Engineer: This site on an OsmC family peroxiredoxin from Bacteroidota poses a mixed chemical problem: its helices expose hydrophobic side chains right beside positively charged ones, and a 63-residue minibinder has to accommodate both.

The target is: MTKVTANNGKENYLVEIHSPSGNRIIADEPEEKGGQDKGFSPKELLASALAACTSATVRIFCNRKEWDAKNVHVEIELVEEEGKTIFNRKLQLEGNLDETQRHTLLNVANACPIHKILTHAITVETTLV

The starting binder is: GSLEDMIEEAAEDAEFFMEFFGMDEDDAIETVANMYGDRFDGDEDLMEEFIDRLREVIKEKLQ

Modelled complex:
């Protein structure tokens, strides 16, 4: 089970988020949207989850195969259209990798758990406590 | 190399995805089928044979 807790005081967008083990991040919005730009926006956090998961999945697969991936670079663009959200993912791989290995790694990115979550049906359940 | 070698390699990859990423069997098979399928150049009969044999090998590994 994955859990986080988020707390807001009085500032419109300023949110402090903790993991159970004590990791901390700040969420906010840019000044153009009324925030103070003190941390990632919620949508940037969502894109960050996919970026981190993709990078780790590719790295772990390469390490298992002993493939020479010197750098795994991931860019995520979140584009919202009427009725849907698109995550444009660009994967750039530096290292001694041939074309077959590079094509394999494009498909390996799809194996990351966040990719699977985002491409299946999602339910959000809300309770007041 | 051979189709048999490719099936064994794919089965090892599927098992890795199931163990390390918690992927269920059907998702793992789909993922490795996509990883290896480009090598069949759109030959649907070879792809179907690959998937069928891959599923059999994975069942044997999970006994």
């Amino acid at each position: 089970m994955t859990k986080v807790t988020a707390n807001n005081g009085k500032e419109n967008y300023l949110v402090e988020i903790h993991s159970p083990s004590g990791n901390r991040i700040i969420a906010d919005e840019p000044e153009e949207k009324g925030g103070q730009d003190k941390g990632f926006s919620p949508k940037e956090l969502l894109a960050s989850a996919l970026a981190a998961c993709t990078s780790a999945t590719v790295r772990i697969f390469c390490n298992r195969k002993e493939w020479d991936a010197k750098n795994v670079h991931v860019e995520i663009e979140l584009v919202e259209e009427e009725g849907k959200t698109i995550f444009n993912r660009k994967l750039q791989l530096e290292g001694n990798l041939d074309e077959t290995q590079r094509h394999t790694l494009l498909n390996v990115a799809n194996a990351c758990p966040i990719h699977k979550i985002l491409t299946h049906a999602i339910t959000v359940e809300t309770t007041l406590v | 190399g051979s189709l048999e070698d490719m099936i064994e390699e794919a089965a090892e990859d599927a098992e890795f995805f199931m163990e390390f990423f918690g992927m269920d069997e059907d998702d793992a098979i789909e993922t490795v089928a996509n990883m290896y399928g480009d090598r069949f150049d759109g030959d649907e009969d070879l792809m179907e044979e690959f998937i069928d044999r891959l599923r059999e090998v994975i069942k044997e590994k999970l006994q």

How do they meet?

Analyst: Binder helix 1 lies against target I60, F61, R64 and K65, while helix 2 reaches target N107, V108 and K116. All structures and binding outcomes here are computed, not measured. Each variant mutates the best binder so far, the template.

Engineer: Binder G37, in helix 2, has no steady target contact. What does G37->D do to the interaction?

Analyst: It tightens the predicted interaction, and this variant becomes the template. D37 hydrogen-bonds to target H103, so the gain plausibly comes from reaching a partner that glycine cannot.

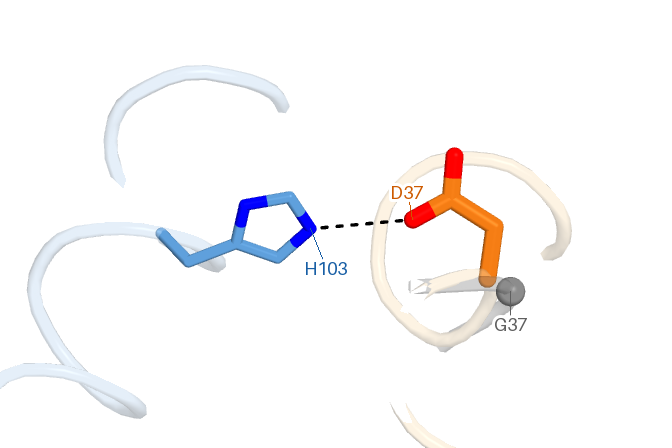
G37->D beside target H103, with the old residue gray, the new one orange and target residues blue. Here and below, any dashes link polar atoms that lie close in one sampled model; the text counts only contacts that most of the models share.

Engineer: In helix 1, E9 forms a salt bridge with target K65, and F16 rests against target I60, F61 and R64. What happens to affinity with E9->H + F16->Y?

Analyst: Predicted affinity falls. H9 has no steady contact, and Y16 keeps I60 and R64 but loses F61. Either loss could be responsible.

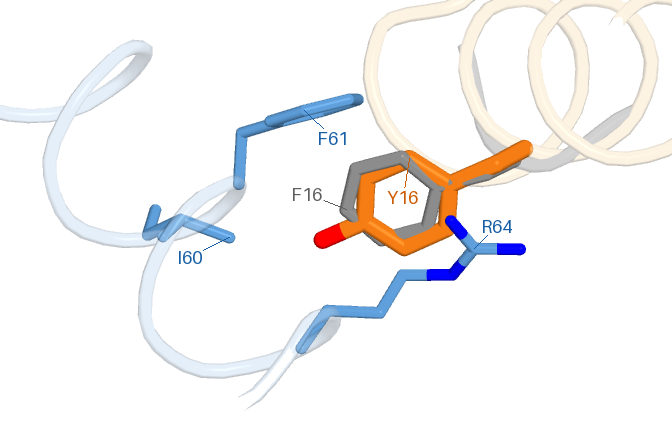
F16->Y with target I60, F61 and R64.

Engineer: F16 has those same partners, and T31 in helix 2 grazes target N107, A111 and K116. Does F16->D + T31->W improve binding?

Analyst: No, predicted binding is far worse, and the binder cannot be placed reliably. A carboxylate on a hydrophobic patch is probably costly, and tryptophan may crowd helix 2, but their effects cannot be separated.

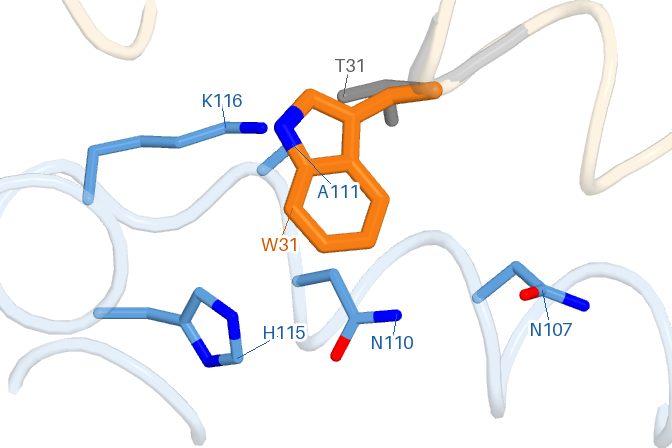
T31->W laid onto the template's pose, near target N107, A111 and K116.

Engineer: In helix 2, N34 lies against target N107 and makes a backbone hydrogen bond with it, while M35 touches target F61, T104, N107 and V108. Is N34->V + M35->I worth synthesizing for tighter binding?

Analyst: No, it is expected to bind worse. V34 only brushes N107, and I35 keeps just T104 and V108. Binder F21 also loses target I60, and binder D37 its bond to target H103. The beta-branched replacements may fit this helix poorly, and isoleucine lacks methionine's reach.

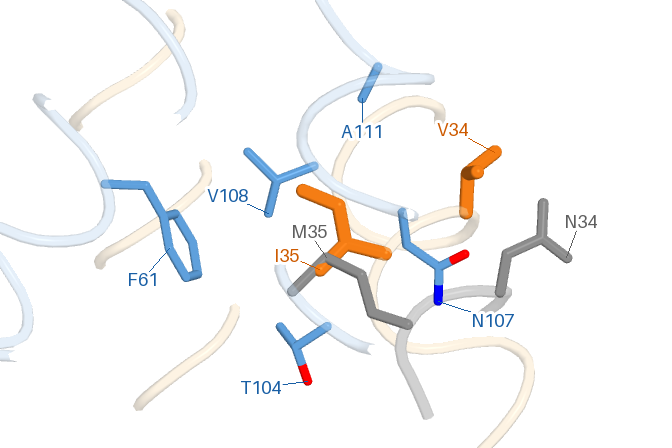
N34->V + M35->I with target F61, T104, N107 and V108.

Engineer: In helix 1, E12 has a backbone hydrogen bond with target R64, and F21 sits against target T57, I60 and P113. Would I regret ordering E12->K + F21->M?

Analyst: Probably, as modelled binding gets worse. K12 hardly meets R64, and M21 loses I60 while keeping T57 and P113. Lysine may be repelled by the arginine, and methionine may cover the patch less well than a ring.

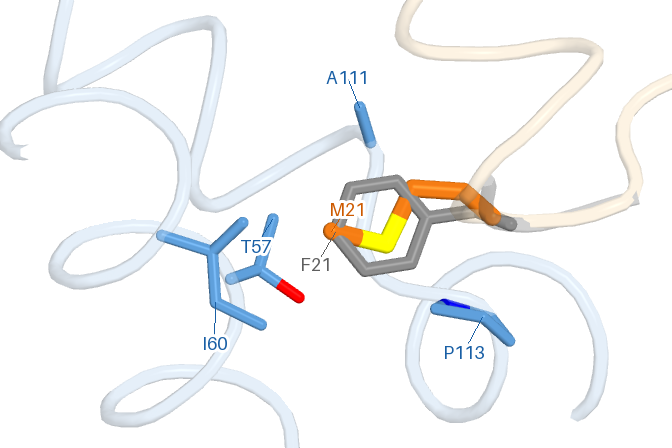
F21->M with target T57, I60, A111 and P113.

Engineer: Starting from those same F21 contacts, what is the expected outcome of F21->Y alone?

Analyst: Binding is predicted to be about unchanged, so the template keeps F21. Y21 touches target T57 and P113 and adds a hydrogen bond to T57, but gives up I60. The gain and loss may cancel.

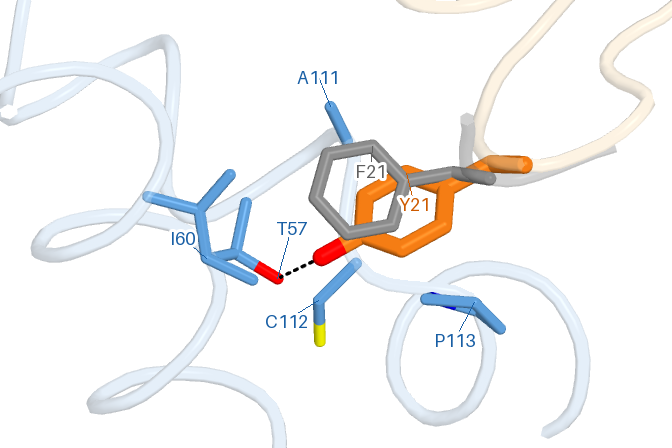
F21->Y with target T57, I60 and P113.

Engineer: D13 in helix 1 touches target F61 and forms salt bridges with R64 and K65. Binder T31 still makes glancing contacts, and M35 spans target F61, T104, N107 and V108. What does D13->F + T31->I + M35->Q do to the interaction?

Analyst: It greatly loosens the predicted interaction, leaving no trustworthy bound arrangement. Removing the salt bridges and putting a polar amide against hydrophobic residues are both plausible causes.

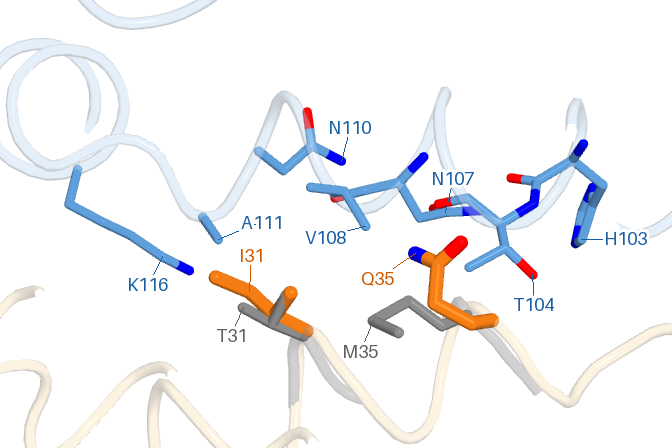
T31->I + M35->Q laid onto the template's pose, near target T104, N107, V108 and A111.

Engineer: Binder E9 pairs with target K65, and E12 has its backbone bond with target R64. What happens to affinity with E9->Y + E12->W?

Analyst: Computed affinity falls sharply, and how this variant would sit is uncertain. My inference is that bulky aromatics are poor substitutes for acids beside this positive patch.

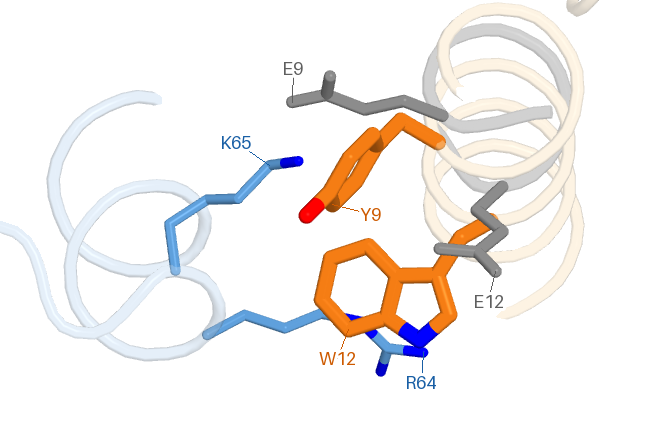
E9->Y + E12->W with target R64 and K65.

Engineer: F17 in helix 1 contacts target F61 and A111, M23 in the loop contacts target A111 and K116, and D38 in helix 2 contacts target H103. Does F17->K + M23->E + D38->N improve binding?

Analyst: No, predicted binding is far worse, with no dependable placement. Charging two hydrophobic interface positions probably costs the most, since burying a charge strips away its water, but none of the mutations is isolated.

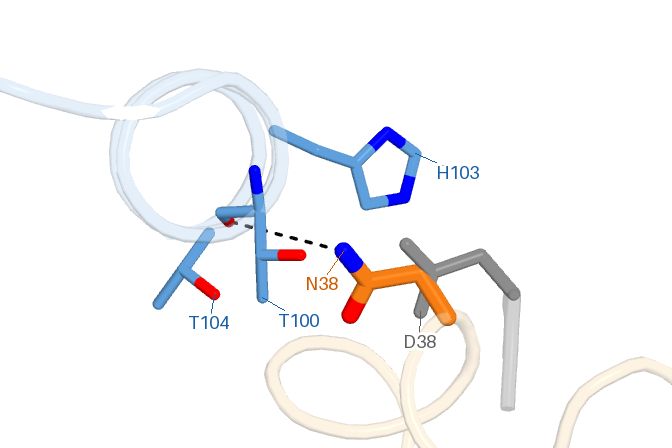
D38->N with target T100, H103 and T104.

Engineer: Binder D13 engages target F61, R64 and K65, and M23 leans on target A111 and K116. Is D13->E + M23->V worth synthesizing?

Analyst: No, it is expected to bind far worse. E13 keeps the same contacts, but V23 scarcely reaches its partners, and binder E9 loses its salt bridge. Binder F17 gains target V108, and binder D27 a hydrogen bond to target H120. Valine may be too short, or the longer glutamate may disturb the neighbouring charge pairs.

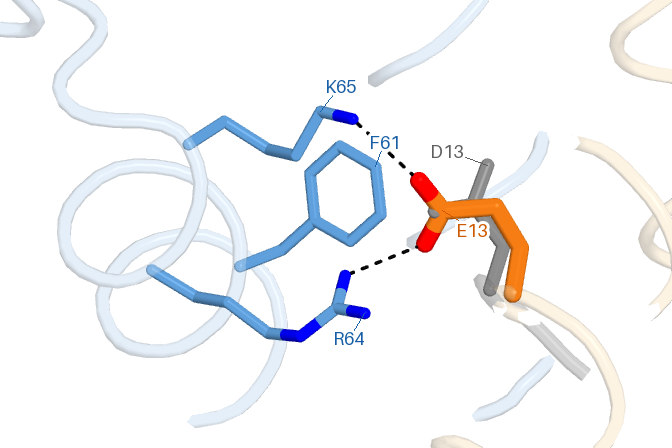
D13->E with target F61, R64 and K65.

Engineer: Binder F16 covers target I60, F61 and R64, while T31 skims target N107, A111 and K116. Would I regret ordering F16->W + T31->L?

Analyst: No, predicted binding improves, and both mutations enter the template. W16 keeps the same partners, and L31 settles against N107 and A111. Binder F17 gains target V108, although F21 loses target I60 and M35 loses target N107. A broader ring, fuller packing by leucine, or both could explain the improvement.

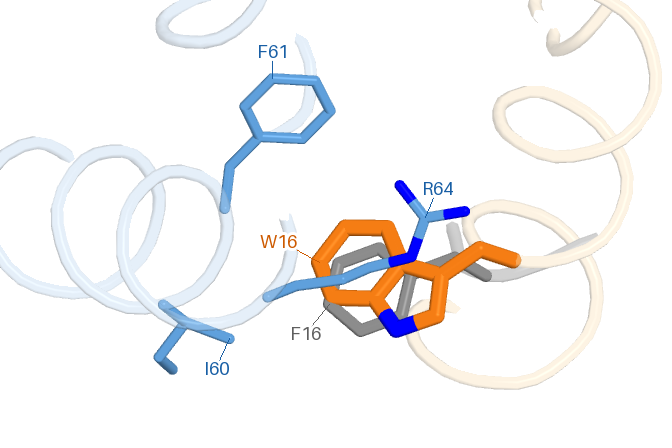
F16->W with target I60, F61 and R64.

Engineer: D13 still touches target F61 and pairs with R64 and K65, and F20 in helix 1 rests on target I60. What is the expected outcome of D13->Q + F20->T?

Analyst: Greatly diminished binding is predicted. Q13 only grazes F61 and K65, and T20 has no steady contact. Binder E9 and E12 lose their bonds too, and M35 loses target F61. Neutralizing position 13 may unsettle the whole polar network, though the missing ring could contribute.

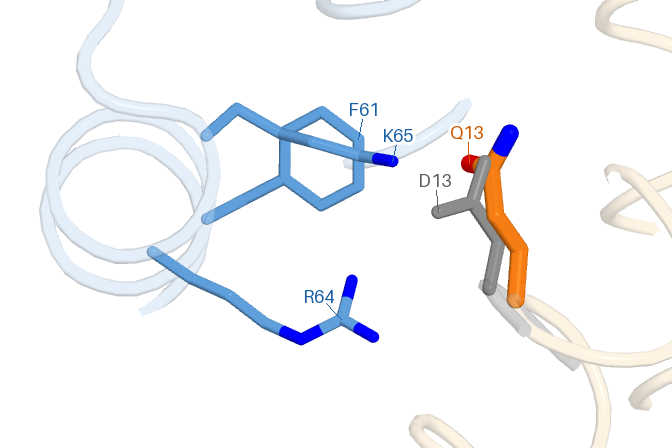
D13->Q with target F61, R64 and K65.

Engineer: In helix 2, D27 brushes target K116, Y36 brushes target K65, and D38 lies against target H103. What does D27->E + Y36->F + D38->I do to the interaction?

Analyst: It tightens the modelled interaction, and all three mutations join the template. E27 forms a salt bridge with K116, F36 has no steady contact, and I38 stays against H103, while binder F17 loses target V108. Glutamate's extra reach is an appealing explanation, but the other mutations may matter as much.

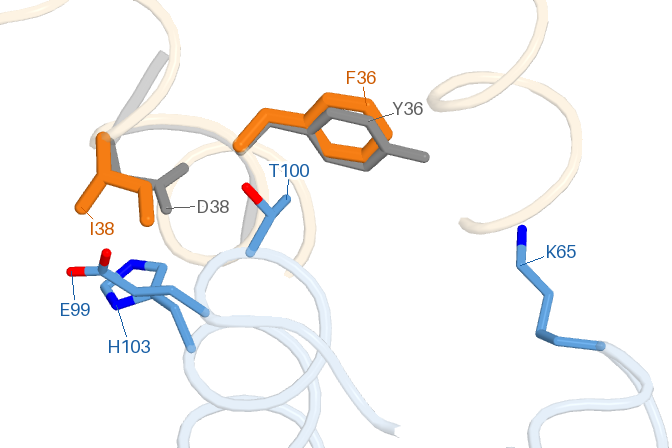
Y36->F + D38->I with target K65, E99, T100 and H103.

Engineer: Binder E9 pairs with target K65, and M35 now touches target F61, T104 and V108. What happens to affinity with E9->Q + M35->Y?

Analyst: Predicted affinity falls steeply. Q9 hardly touches K65, and Y35 trades F61 for target N107. Binder N34 loses its backbone bond to N107 and R39 its contact with target T100, although F17 gains target V108 and L31 gains target A111. The rigid ring may shift helix 2, compounding the lost salt bridge.

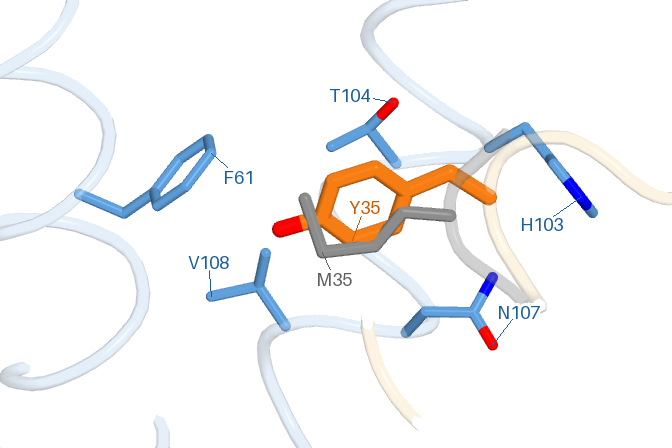
M35->Y with target F61, T104, N107 and V108.

Engineer: Binder W16 covers target I60, F61 and R64, and M23 rests on target A111. Does W16->Y + M23->I improve binding?

Analyst: No, computed binding is far worse. Y16 loses I60, and I23 leaves A111, merely grazing target K116. Binder F17 and L31 again pick up target V108 and A111, respectively. Both the smaller ring and the branched loop residue may cover the surface less well.

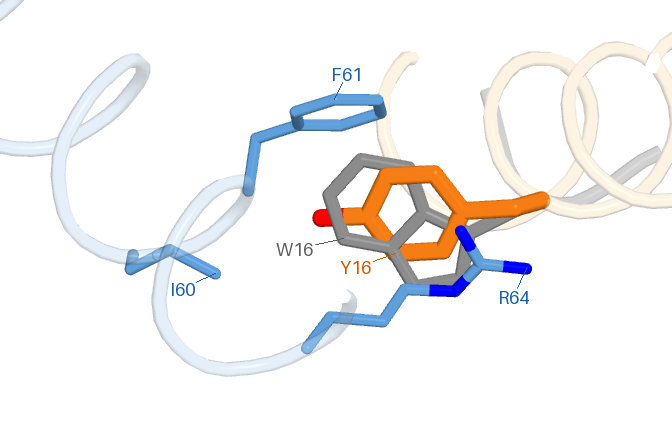
W16->Y with target I60, F61 and R64.

Engineer: Binder F20 contacts target I60. Is F20->I worth synthesizing for tighter binding?

Analyst: Probably not. Predicted binding is about the same, so F20 stays. I20 only brushes I60, but binder F21 regains that residue and F17 gains target V108, which may compensate.

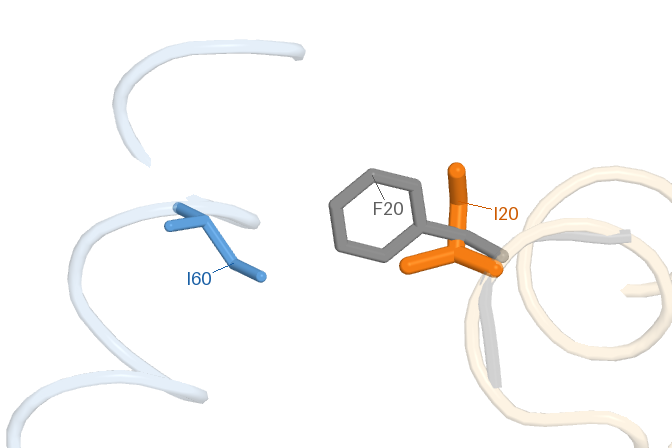
F20->I with target I60.

Engineer: E9 has its salt bridge with target K65, and F21 sits on target T57 and P113. Would I regret ordering E9->Q + F21->R?

Analyst: Probably, since predicted binding worsens. Q9 just grazes K65, while R21 hydrogen-bonds to T57 and lies against target A111 and P113. Binder F17 gains target V108, but F20 loses target I60 and R39 loses target T100. The missing salt bridge or a charge on a largely nonpolar patch could be responsible.

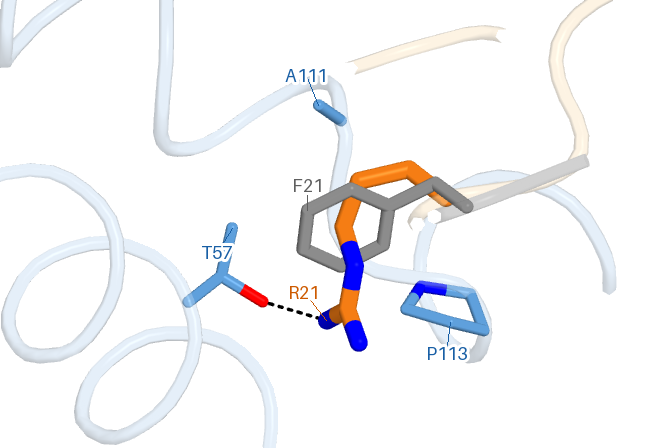
F21->R with target T57, A111 and P113.

Engineer: Binder E27 pairs with target K116, and N34 makes backbone hydrogen bonds with target H103 and N107. What is the expected outcome of E27->R + N34->D?

Analyst: Roughly unchanged binding is predicted, and the template stays. R27 loses the salt bridge and skims target N110, D34 keeps the backbone bonds, and binder L31 gains target A111. Either that bridge is worth little, or the other changes offset its loss.

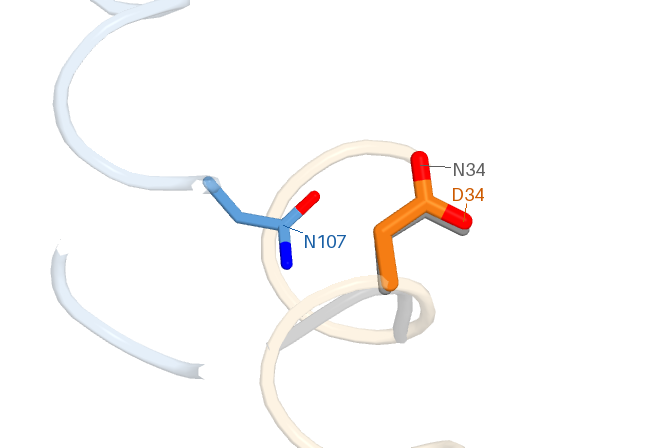
N34->D with target N107.

Engineer: Binder F17 touches target F61 and A111, and N34 has those same backbone bonds. What does F17->Y + N34->Q do to the interaction?

Analyst: It loosens the predicted interaction. Q34 keeps the bonds, but Y17 retains only F61. Binder M23 also loses A111 as L31 gains it, and E12 loses its bond with target R64. The added hydroxyl may be unwelcome in this hydrophobic cluster, though glutamine could share the blame.

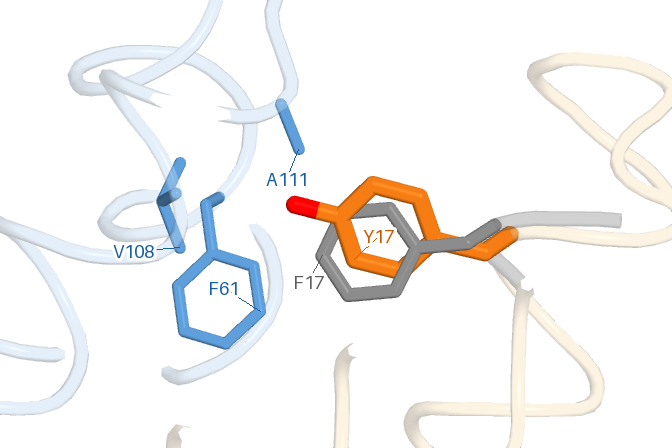
F17->Y with target F61, V108 and A111.

Engineer: Which design comes out best overall?

Analyst: The template carrying G37->D + F16->W + T31->L + D27->E + Y36->F + D38->I. It is predicted to bind far better than the start, and its interface is modelled with confidence.

Its sequence is: GSLEDMIEEAAEDAEWFMEFFGMDEDEAIELVANMFDIRFDGDEDLMEEFIDRLREVIKEKLQ

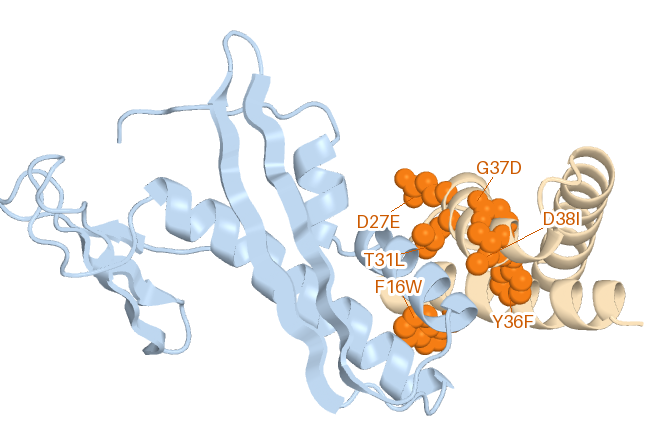
The final complex, with the target pale blue, the binder pale orange and side chains that differ from the start as orange spheres.

Engineer: So what does this target want from a binder?

Analyst: The predictions favor a hydrophobic centre with acids alongside. Binder W16, F17 and M35 gather around target F61, F21 covers target T57 and P113, and M23 reaches target A111. That suggests large aromatics at 16 and 17, phenylalanine or tyrosine at 21, and flexible, unbranched hydrophobes at 23 and 35. Position 20 tolerates isoleucine. Facing target R64 and K65, the preference is for acids at 9, 12 and 13.

Along helix 2, the predictions favor D37 hydrogen-bonding to target H103, the only gain traced to a single mutation. L31 against target N107, I38 against H103, E27 near target K116, and F36 all arrive in combinations, and the E27 salt bridge may be dispensable. The backbone bonds at 34 persist with asparagine, aspartate or glutamine.

The predictions disfavor variants that put charges in the hydrophobic centre, remove the acids facing R64 and K65, or replace either interface methionine with a beta-branched residue. Those warnings come from combined mutations, so each position's share remains an inference.